A binder for this bacterial plasmid stabilization protein had to deal with a chemically mixed surface. Across the site's helices, strand and loop, hydrophobic side chains lay among both acidic and basic ones. Covering such a surface means displacing water from the greasy parts while leaving the nearby charges in tolerable surroundings.

All structures and binding effects described here were computed, and none of the binders was made or tested.

Target sequence: MTANHLSNPAYRVELTRKAAKELKKIQREDRAVFEKIIACLRSLGDDPYMTGVKKLQGEEGYRARVGNYRILYTIDNGAVVVEVFRVGHRREVYRGL

Starting minibinder, 87 residues: MSKAEILYKRAWEEYEELKALGYSPYSSGAIDNIGALIHELDPSLSKDEAEGLAFSILDEVGEKDRPVSKEEFEAIAAKHYKKLLAQ

Co-folded model of the target and the binder:
């Protein structure tokens, strides 16, 4: 926690309302997964092209993995912002894409 | 003023500063910064608990879909802090 005070991430990481609602549900249902997702969001702020992410097929954006969960996001290099638009279980998160 | 009241005031000040820097309530950076502040001010909370509290406060603030006053923010913070302590 204290280390976050000293670091300046390369990108601001912003969640859409939908992604925030999804994260709130995860916080209620599985706190351990919630904490791992928060850590992953911090890592995306440092480098949204980090090892292990993949470009989505047929859609704009990328996905990062946290166990059985996925974080779907786009990168706006002009604004230097990562926008997270989905957070959810791998079996469900791609529905409606 | 009480330690809890100091926590609410400091969290409001941090939120206002982050907002001036372009962060939204749905920003990972806002969660990280307010979580770090909460952990510093109440070391009886784990880092994970402080981050969860920060997210709970910010999520409710974002759900208002309008600017919140200092008083509203502090009430939201107090609600979630008291709920966490009661667990």
């Amino acid at each position: 926690m204290t280390a976050n005070h000293l670091s300046n991430p390369a990108y601001r990481v912003e969640l859409t309302r939908k992604a925030a609602k999804e994260l709130k549900k995860i916080q209620r249902e599985d706190r351990a997964v919630f904490e791992k997702i928060i850590a992953c969001l911090r890592s995306l702020g440092d480098d949204p092209y980090m090892t292990g992410v993949k470009k989505l097929q047929g859609e704009e954006g990328y996905r990062a993995r946290v166990g059985n969960y996925r974080i779907l996001y786009t990168i706006d290099n002009g604004a230097v912002v990562v926008e997270v638009f989905r957070v959810g279980h791998r079996r469900e998160v791609y529905r409606g894409l | 003023m009480s330690k809890a009241e100091i926590l609410y005031k400091r969290a409001w000040e941090e939120y206002e500063e982050l907002k001036a820097l372009g962060y939204s309530p749905y920003s990972s950076g806002a969660i990280d910064n307010i979580g770090a502040l909460i952990h510093e001010l109440d070391p009886s909370l784990s880092k994970d608990e402080a981050e969860g509290l920060a997210f709970s406060i910010l999520d409710e603030v974002g759900e208002k879909d309008r600017p919140v006053s200092k008083e509203e923010f502090e009430a939201i913070a107090a609600k979630h802090y008291k709920k966490l302590l009661a667990q």

In the starting model, binder Tyr26 and Ser28 formed backbone hydrogen bonds with Leu15 and Val13 on the target's strand, while the binder's second and third helices met the helical part of the site. Each trial made one change to the reference, meaning the best design so far, and only improvements were carried forward.

## Trial 1: Arginine at 32

The change p.Asp32Arg, in the binder's second helix, was predicted to weaken binding greatly. Asp32 had formed a salt bridge with target Arg42, whereas the variant could not be placed reliably on the target. Repulsion between two arginines was a plausible cause, though there were no dependable new contacts to confirm it.

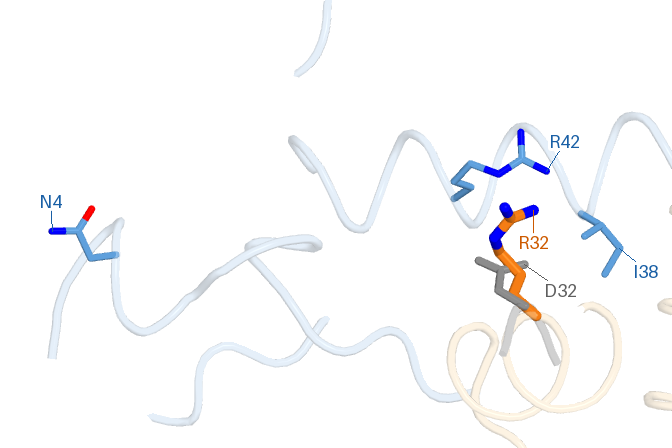
The p.Asp32Arg site, with the old side chain in gray, the new one in orange, and target Asn4, Ile38 and Arg42 in blue. Dashes in these pictures mark polar contacts in a single prediction; some don't hold up in repeat predictions, and the text doesn't count them.

## Trial 2: Methionine at 59

In the third helix, p.Asp59Met was predicted to strengthen binding greatly. The aspartate's salt bridge with target Lys24 gave way to methionine packing against Ala20 and Lys24. Lysine has a long hydrocarbon stem beneath its charge, and covering that stem and the nearby alanine probably paid better than the ion pair had. This variant became the reference.

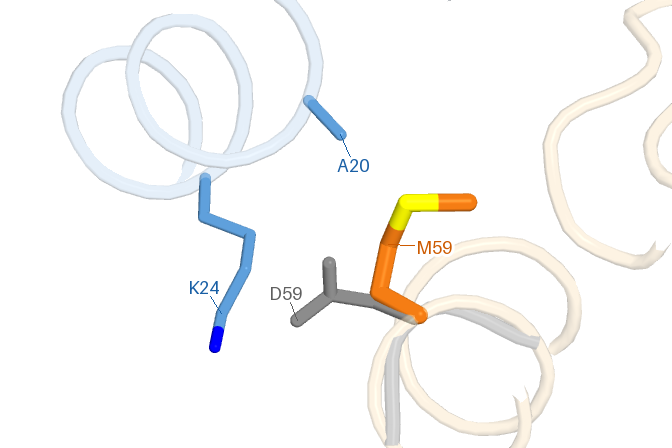
The p.Asp59Met change beside target Ala20 and Lys24.

## Trial 3: Lysine at 48

The third-helix change p.Asp48Lys was predicted to strengthen binding. Asp48 had rested against target Glu35, bringing two negative charges together. Lysine kept the packing without forming a salt bridge, so relief of repulsion was the likely benefit. Elsewhere, the backbone of binder Gly22 gained a hydrogen bond to target Arg12, and binder Lys47 came near the similarly charged target Arg42. The new reference carried both Met59 and Lys48.

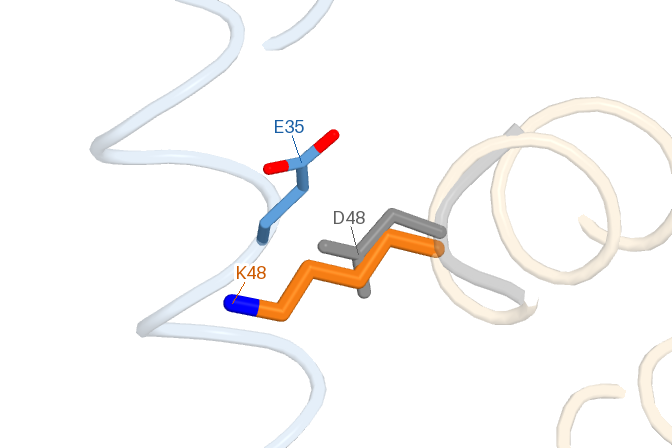
The p.Asp48Lys change with target Glu35.

## Trial 4: Isoleucine at 68

With p.Val68Ile, predicted binding stayed about the same. Neither side chain made lasting contact with the target from this loop position. Binder Asn33 gained a hydrogen bond to the backbone of target Leu6, while binder Gly22 lost its bond to Arg12. Valine was retained.

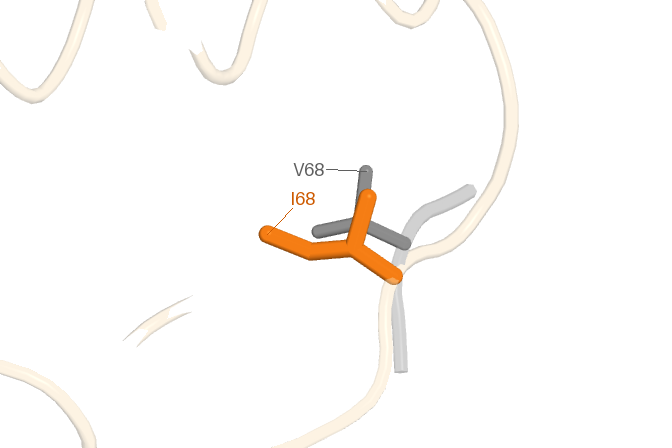
The p.Val68Ile site, with no target residue near enough to draw.

## Trial 5: Tryptophan at 23

Enlarging a loop aromatic through p.Tyr23Trp made little difference to predicted binding. Tyrosine had lain against target Arg12, and tryptophan reached Pro9 as well. Binder Asn33 also bonded to the target backbone, and binder Lys47 no longer sat close to Arg42. A longer list of contacts did not amount to a better design.

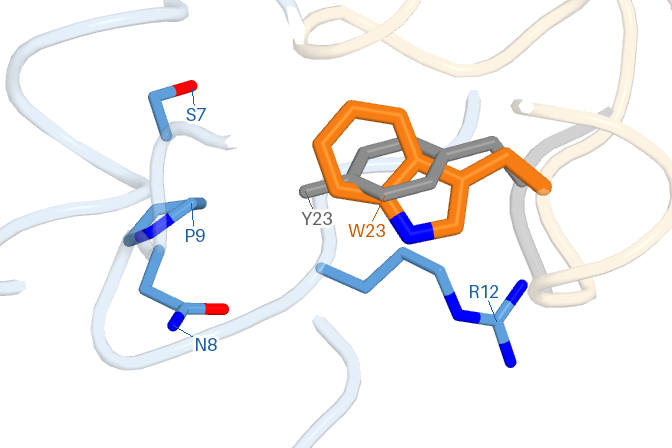
The p.Tyr23Trp change near target Pro9 and Arg12.

## Trial 6: Glutamine at 65

The loop change p.Asp65Gln was predicted to leave binding essentially unchanged. A salt bridge with target Arg17 became a hydrogen bond, suggesting that a neutral polar partner could serve there. New contacts from binder Leu21 to target His5 and from binder Asn33 to target Leu6 brought no net gain.

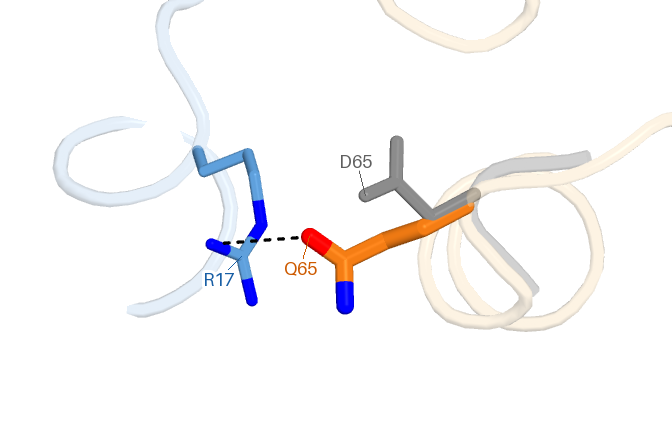
The p.Asp65Gln change beside target Arg17.

## Trial 7: Histidine at 48

After p.Lys48His, modelled binding was much as before. Histidine leaned on target Glu35 just as lysine had. Because histidine is mostly uncharged at neutral pH, this supported the idea that removing the acid mattered more than supplying a positive charge. Lys48 stayed.

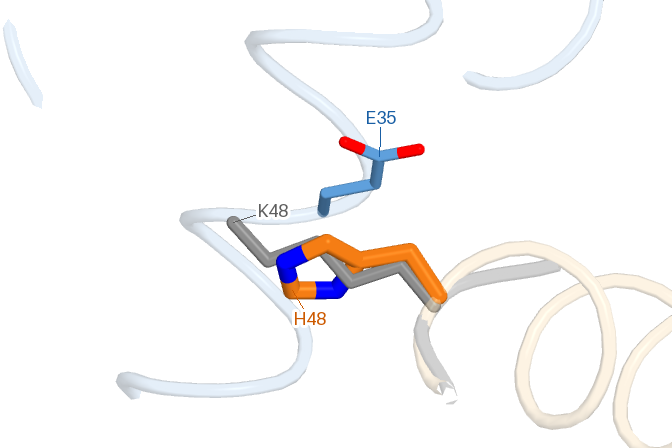
The p.Lys48His change next to target Glu35.

## Trial 8: Glutamate at 36

In the second helix, p.Ala36Glu was predicted to weaken binding sharply. Alanine had nestled against target Leu6, but glutamate only grazed His5, and binder Asp32 lost its packing against target Arg42. A larger, charged group seemed a poor match for a spot where a methyl group had met a leucine.

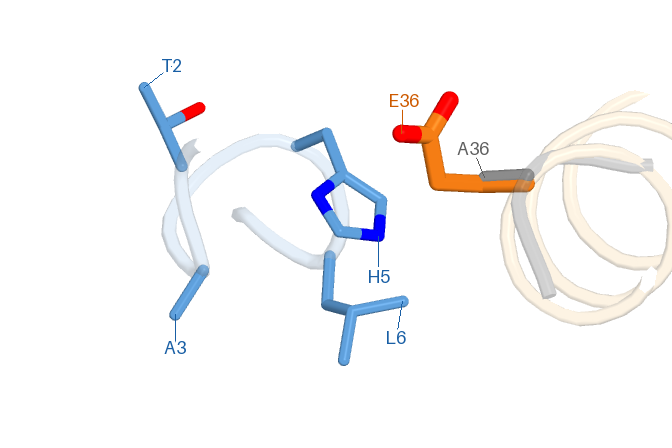
The p.Ala36Glu site with target Thr2, Ala3, His5 and Leu6.

## Trial 9: Tryptophan at 55

For p.Phe55Trp, in the third helix, the prediction was much weaker binding. Phenylalanine had sat among target Leu23, Lys24, Gln27 and Phe34. Tryptophan kept Leu23 and Phe34 and reached Ala20, but lost Lys24 and Gln27. Contacts shifted as far away as the strand, where binder Ser27 lost its hydrogen bond to target Glu14. The bigger ring may have forced the binder to sit differently.

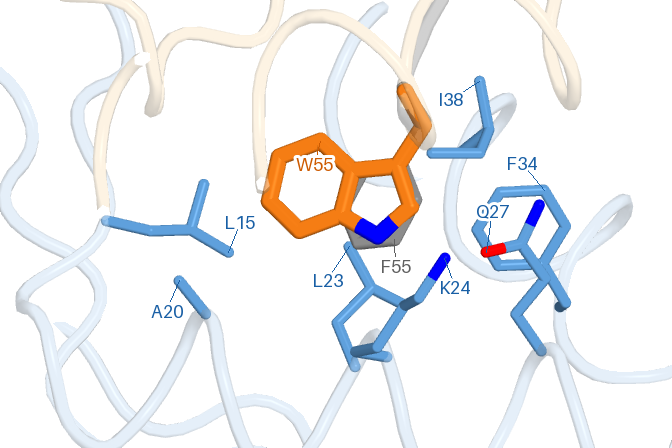
The p.Phe55Trp change among target Ala20, Leu23, Lys24, Gln27 and Phe34.

## Trial 10: Valine at 31

Shortening a second-helix side chain with p.Ile31Val was predicted to weaken binding. Isoleucine had touched target Ile38, while valine, one carbon smaller, held no consistent contact. Binder Ser28 picked up target Leu41, but that apparently did not replace the lost hydrophobic packing.

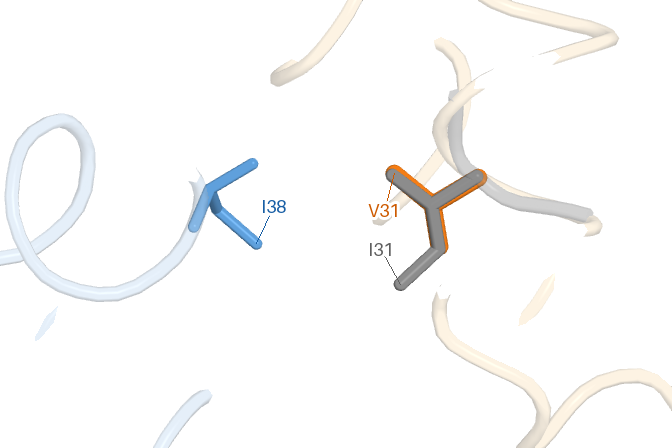
The p.Ile31Val change opposite target Ile38.

## Trial 11: Tyrosine at 37

Binding was predicted to weaken with p.Leu37Tyr, also in the second helix. Leucine had made no persistent target contact, whereas tyrosine reached target Ala3, and binder Asp32 gained packing against Leu6. These added contacts did not explain the decline.

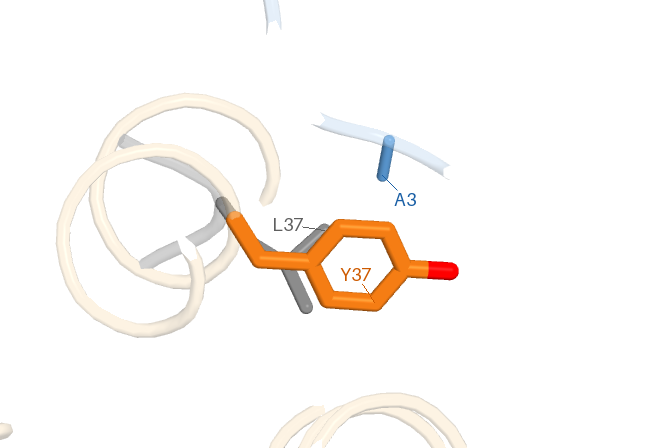
The p.Leu37Tyr change near target Ala3.

## Trial 12: Leucine at 55

The change p.Phe55Leu was predicted to weaken binding severely. Without the ring that had fitted among target Leu23, Lys24, Gln27 and Phe34, no trustworthy bound arrangement emerged. Leucine is hydrophobic too, but it probably lacked the size and flat shape to fill this space.

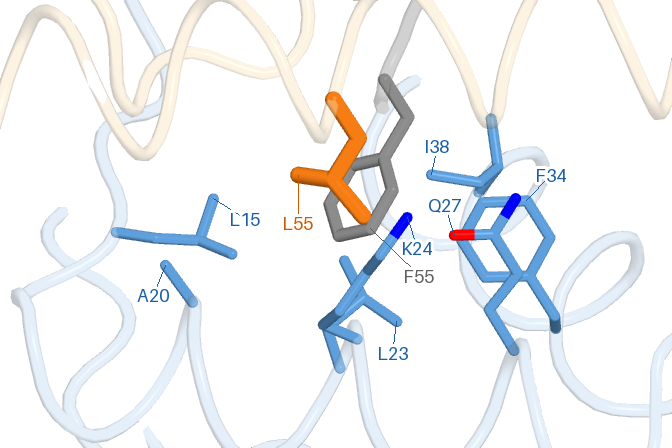
The p.Phe55Leu site with target Leu23, Lys24, Gln27 and Phe34.

## Trial 13: Aspartate at 51

In the third helix, p.Glu51Asp brought a large drop in predicted binding. Both acids formed a salt bridge with target Arg42, so the contacts alone did not account for it. One possibility was that the shorter aspartate could reach its partner only with poorer geometry.

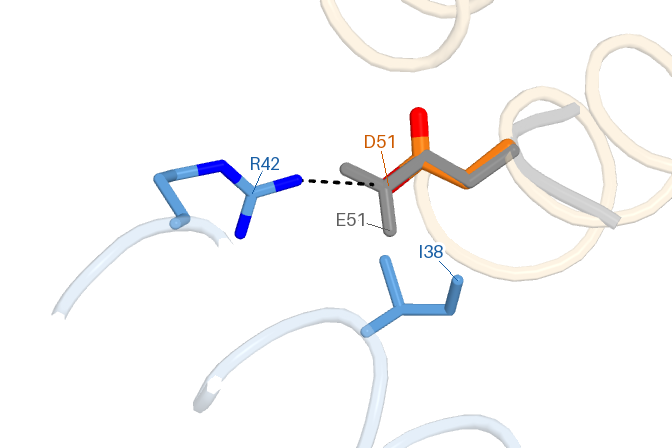
The p.Glu51Asp change beside target Ile38 and Arg42.

## Trial 14: Leucine at 49

Predicted binding held roughly steady with p.Glu49Leu, in the same helix. Glutamate had only brushed target Arg31, and leucine packed against it. Binder Asp65 added packing with target Arg17, while binder Gly22 lost its hydrogen bond to Arg12. The change was not kept.

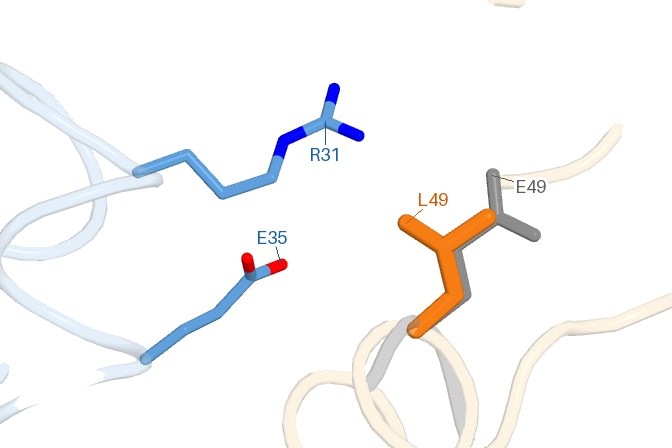
The p.Glu49Leu change near target Arg31 and Glu35.

## Trial 15: Leucine at 32

The change p.Asp32Leu was predicted to have little effect on binding. Leucine gave up the salt bridge with target Arg42 but still lay against that residue, and binder Leu21 and Ser28 gained contacts with target Met1 and Leu41, respectively. The ion pair thus appeared replaceable, which pointed to arginine's charge or bulk as the trouble in the first trial. Asp32 remained in the reference.

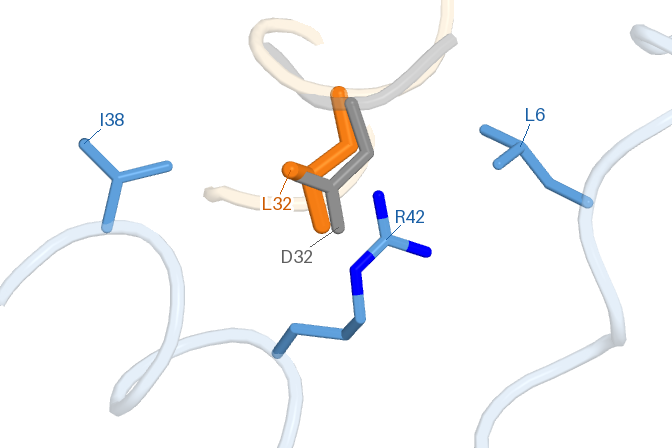
The p.Asp32Leu site with target Leu6, Ile38 and Arg42.

## Trial 16: Aspartate at 36

With p.Ala36Asp, binding was predicted to weaken greatly. Alanine's contact with target Leu6 vanished, and aspartate found no stable partner. The binder also lost the Gly22 hydrogen bond to Arg12 and the Asp32 packing against Arg42. Long and short acids had now both fared badly, consistent with a preference for something small and nonpolar.

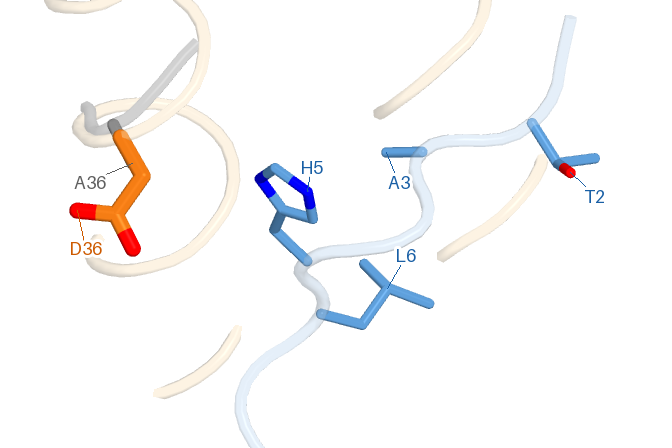
The p.Ala36Asp change near target Thr2, Ala3, His5 and Leu6.

## Trial 17: Isoleucine at 55

The change p.Phe55Ile gave far weaker predicted binding. Phenylalanine's packing around target Leu23 and Phe34 gave way to a complex too uncertain to interpret. With a larger aromatic and two branched aliphatic residues all disfavored, the site seemed to select for shape as well as hydrophobicity.

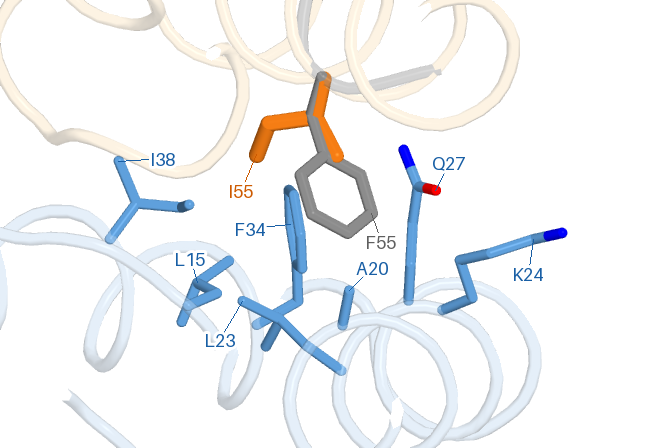
The p.Phe55Ile variant laid onto the earlier design's pose, with target Leu23, Lys24, Gln27 and Phe34.

## Trial 18: Histidine at 24

In the loop beside the target's strand, p.Ser24His was predicted to weaken binding substantially. Serine had hydrogen-bonded to target Glu14, whereas histidine merely rested against it. Binder Ser27 lost its own bond to Glu14, and binder Met59 lost contact with target Lys24. New contacts elsewhere, including a salt bridge from binder Glu49 to target Arg31, did not compensate. The ring probably crowded a tight hydrogen-bonding arrangement.

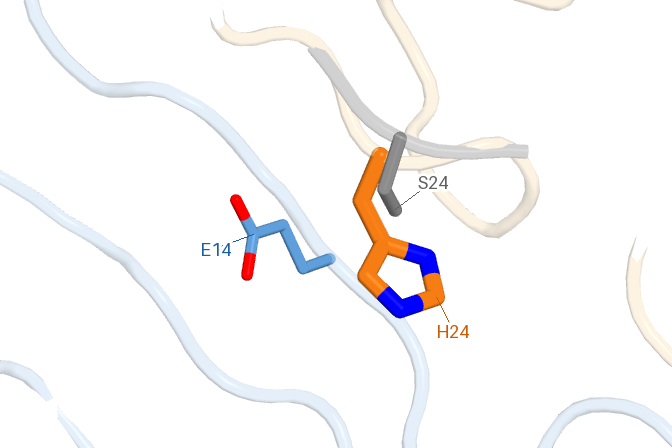
The p.Ser24His change beside target Glu14.

## The resulting design

The best design overall was the one from trial 3, carrying p.Asp59Met and p.Asp48Lys. It was predicted to bind far more strongly than the start, and its interface was modelled with confidence.

Final sequence: MSKAEILYKRAWEEYEELKALGYSPYSSGAIDNIGALIHELDPSLSKKEAEGLAFSILMEVGEKDRPVSKEEFEAIAAKHYKKLLAQ

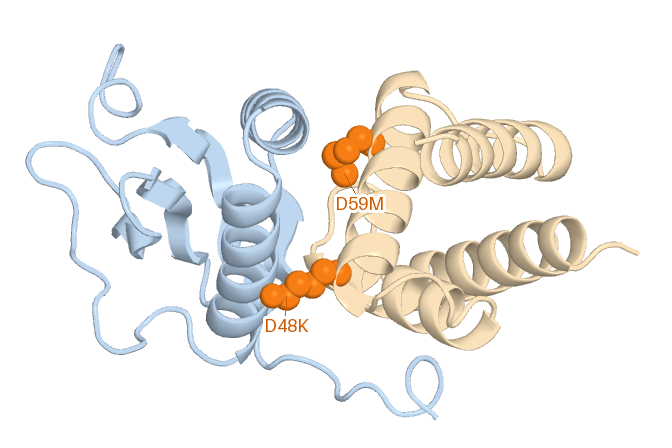
The whole final complex, with the target in pale blue, the binder in pale orange, and the side chains from p.Asp48Lys and p.Asp59Met as orange spheres.

## What this target wants

The predictions favored closely fitted hydrophobic contacts. On the binder, that meant phenylalanine at 55 against target Leu23 and Phe34, methionine at 59 over Ala20 and Lys24, isoleucine at 31 reaching Ile38, and alanine at 36 against Leu6.

Among the polar positions, they favored a small hydrogen-bonding serine at 24 for target Glu14, the full length of glutamate at 51 for Arg42, and lysine or histidine at 48 beside Glu35. Binder Tyr26 and Ser28 paired with the target's strand through their backbones, though neither was varied. Positions 23, 49, 65 and 68 each tolerated the one alternative tried, and 32 accepted leucine.

The choices to avoid, according to the models, were acids at 36, aspartate at 48 or 59, arginine at 32, bulky rings at 24 or 37, shorter side chains at 31 or 51, and even similar hydrophobic substitutes for Phe55.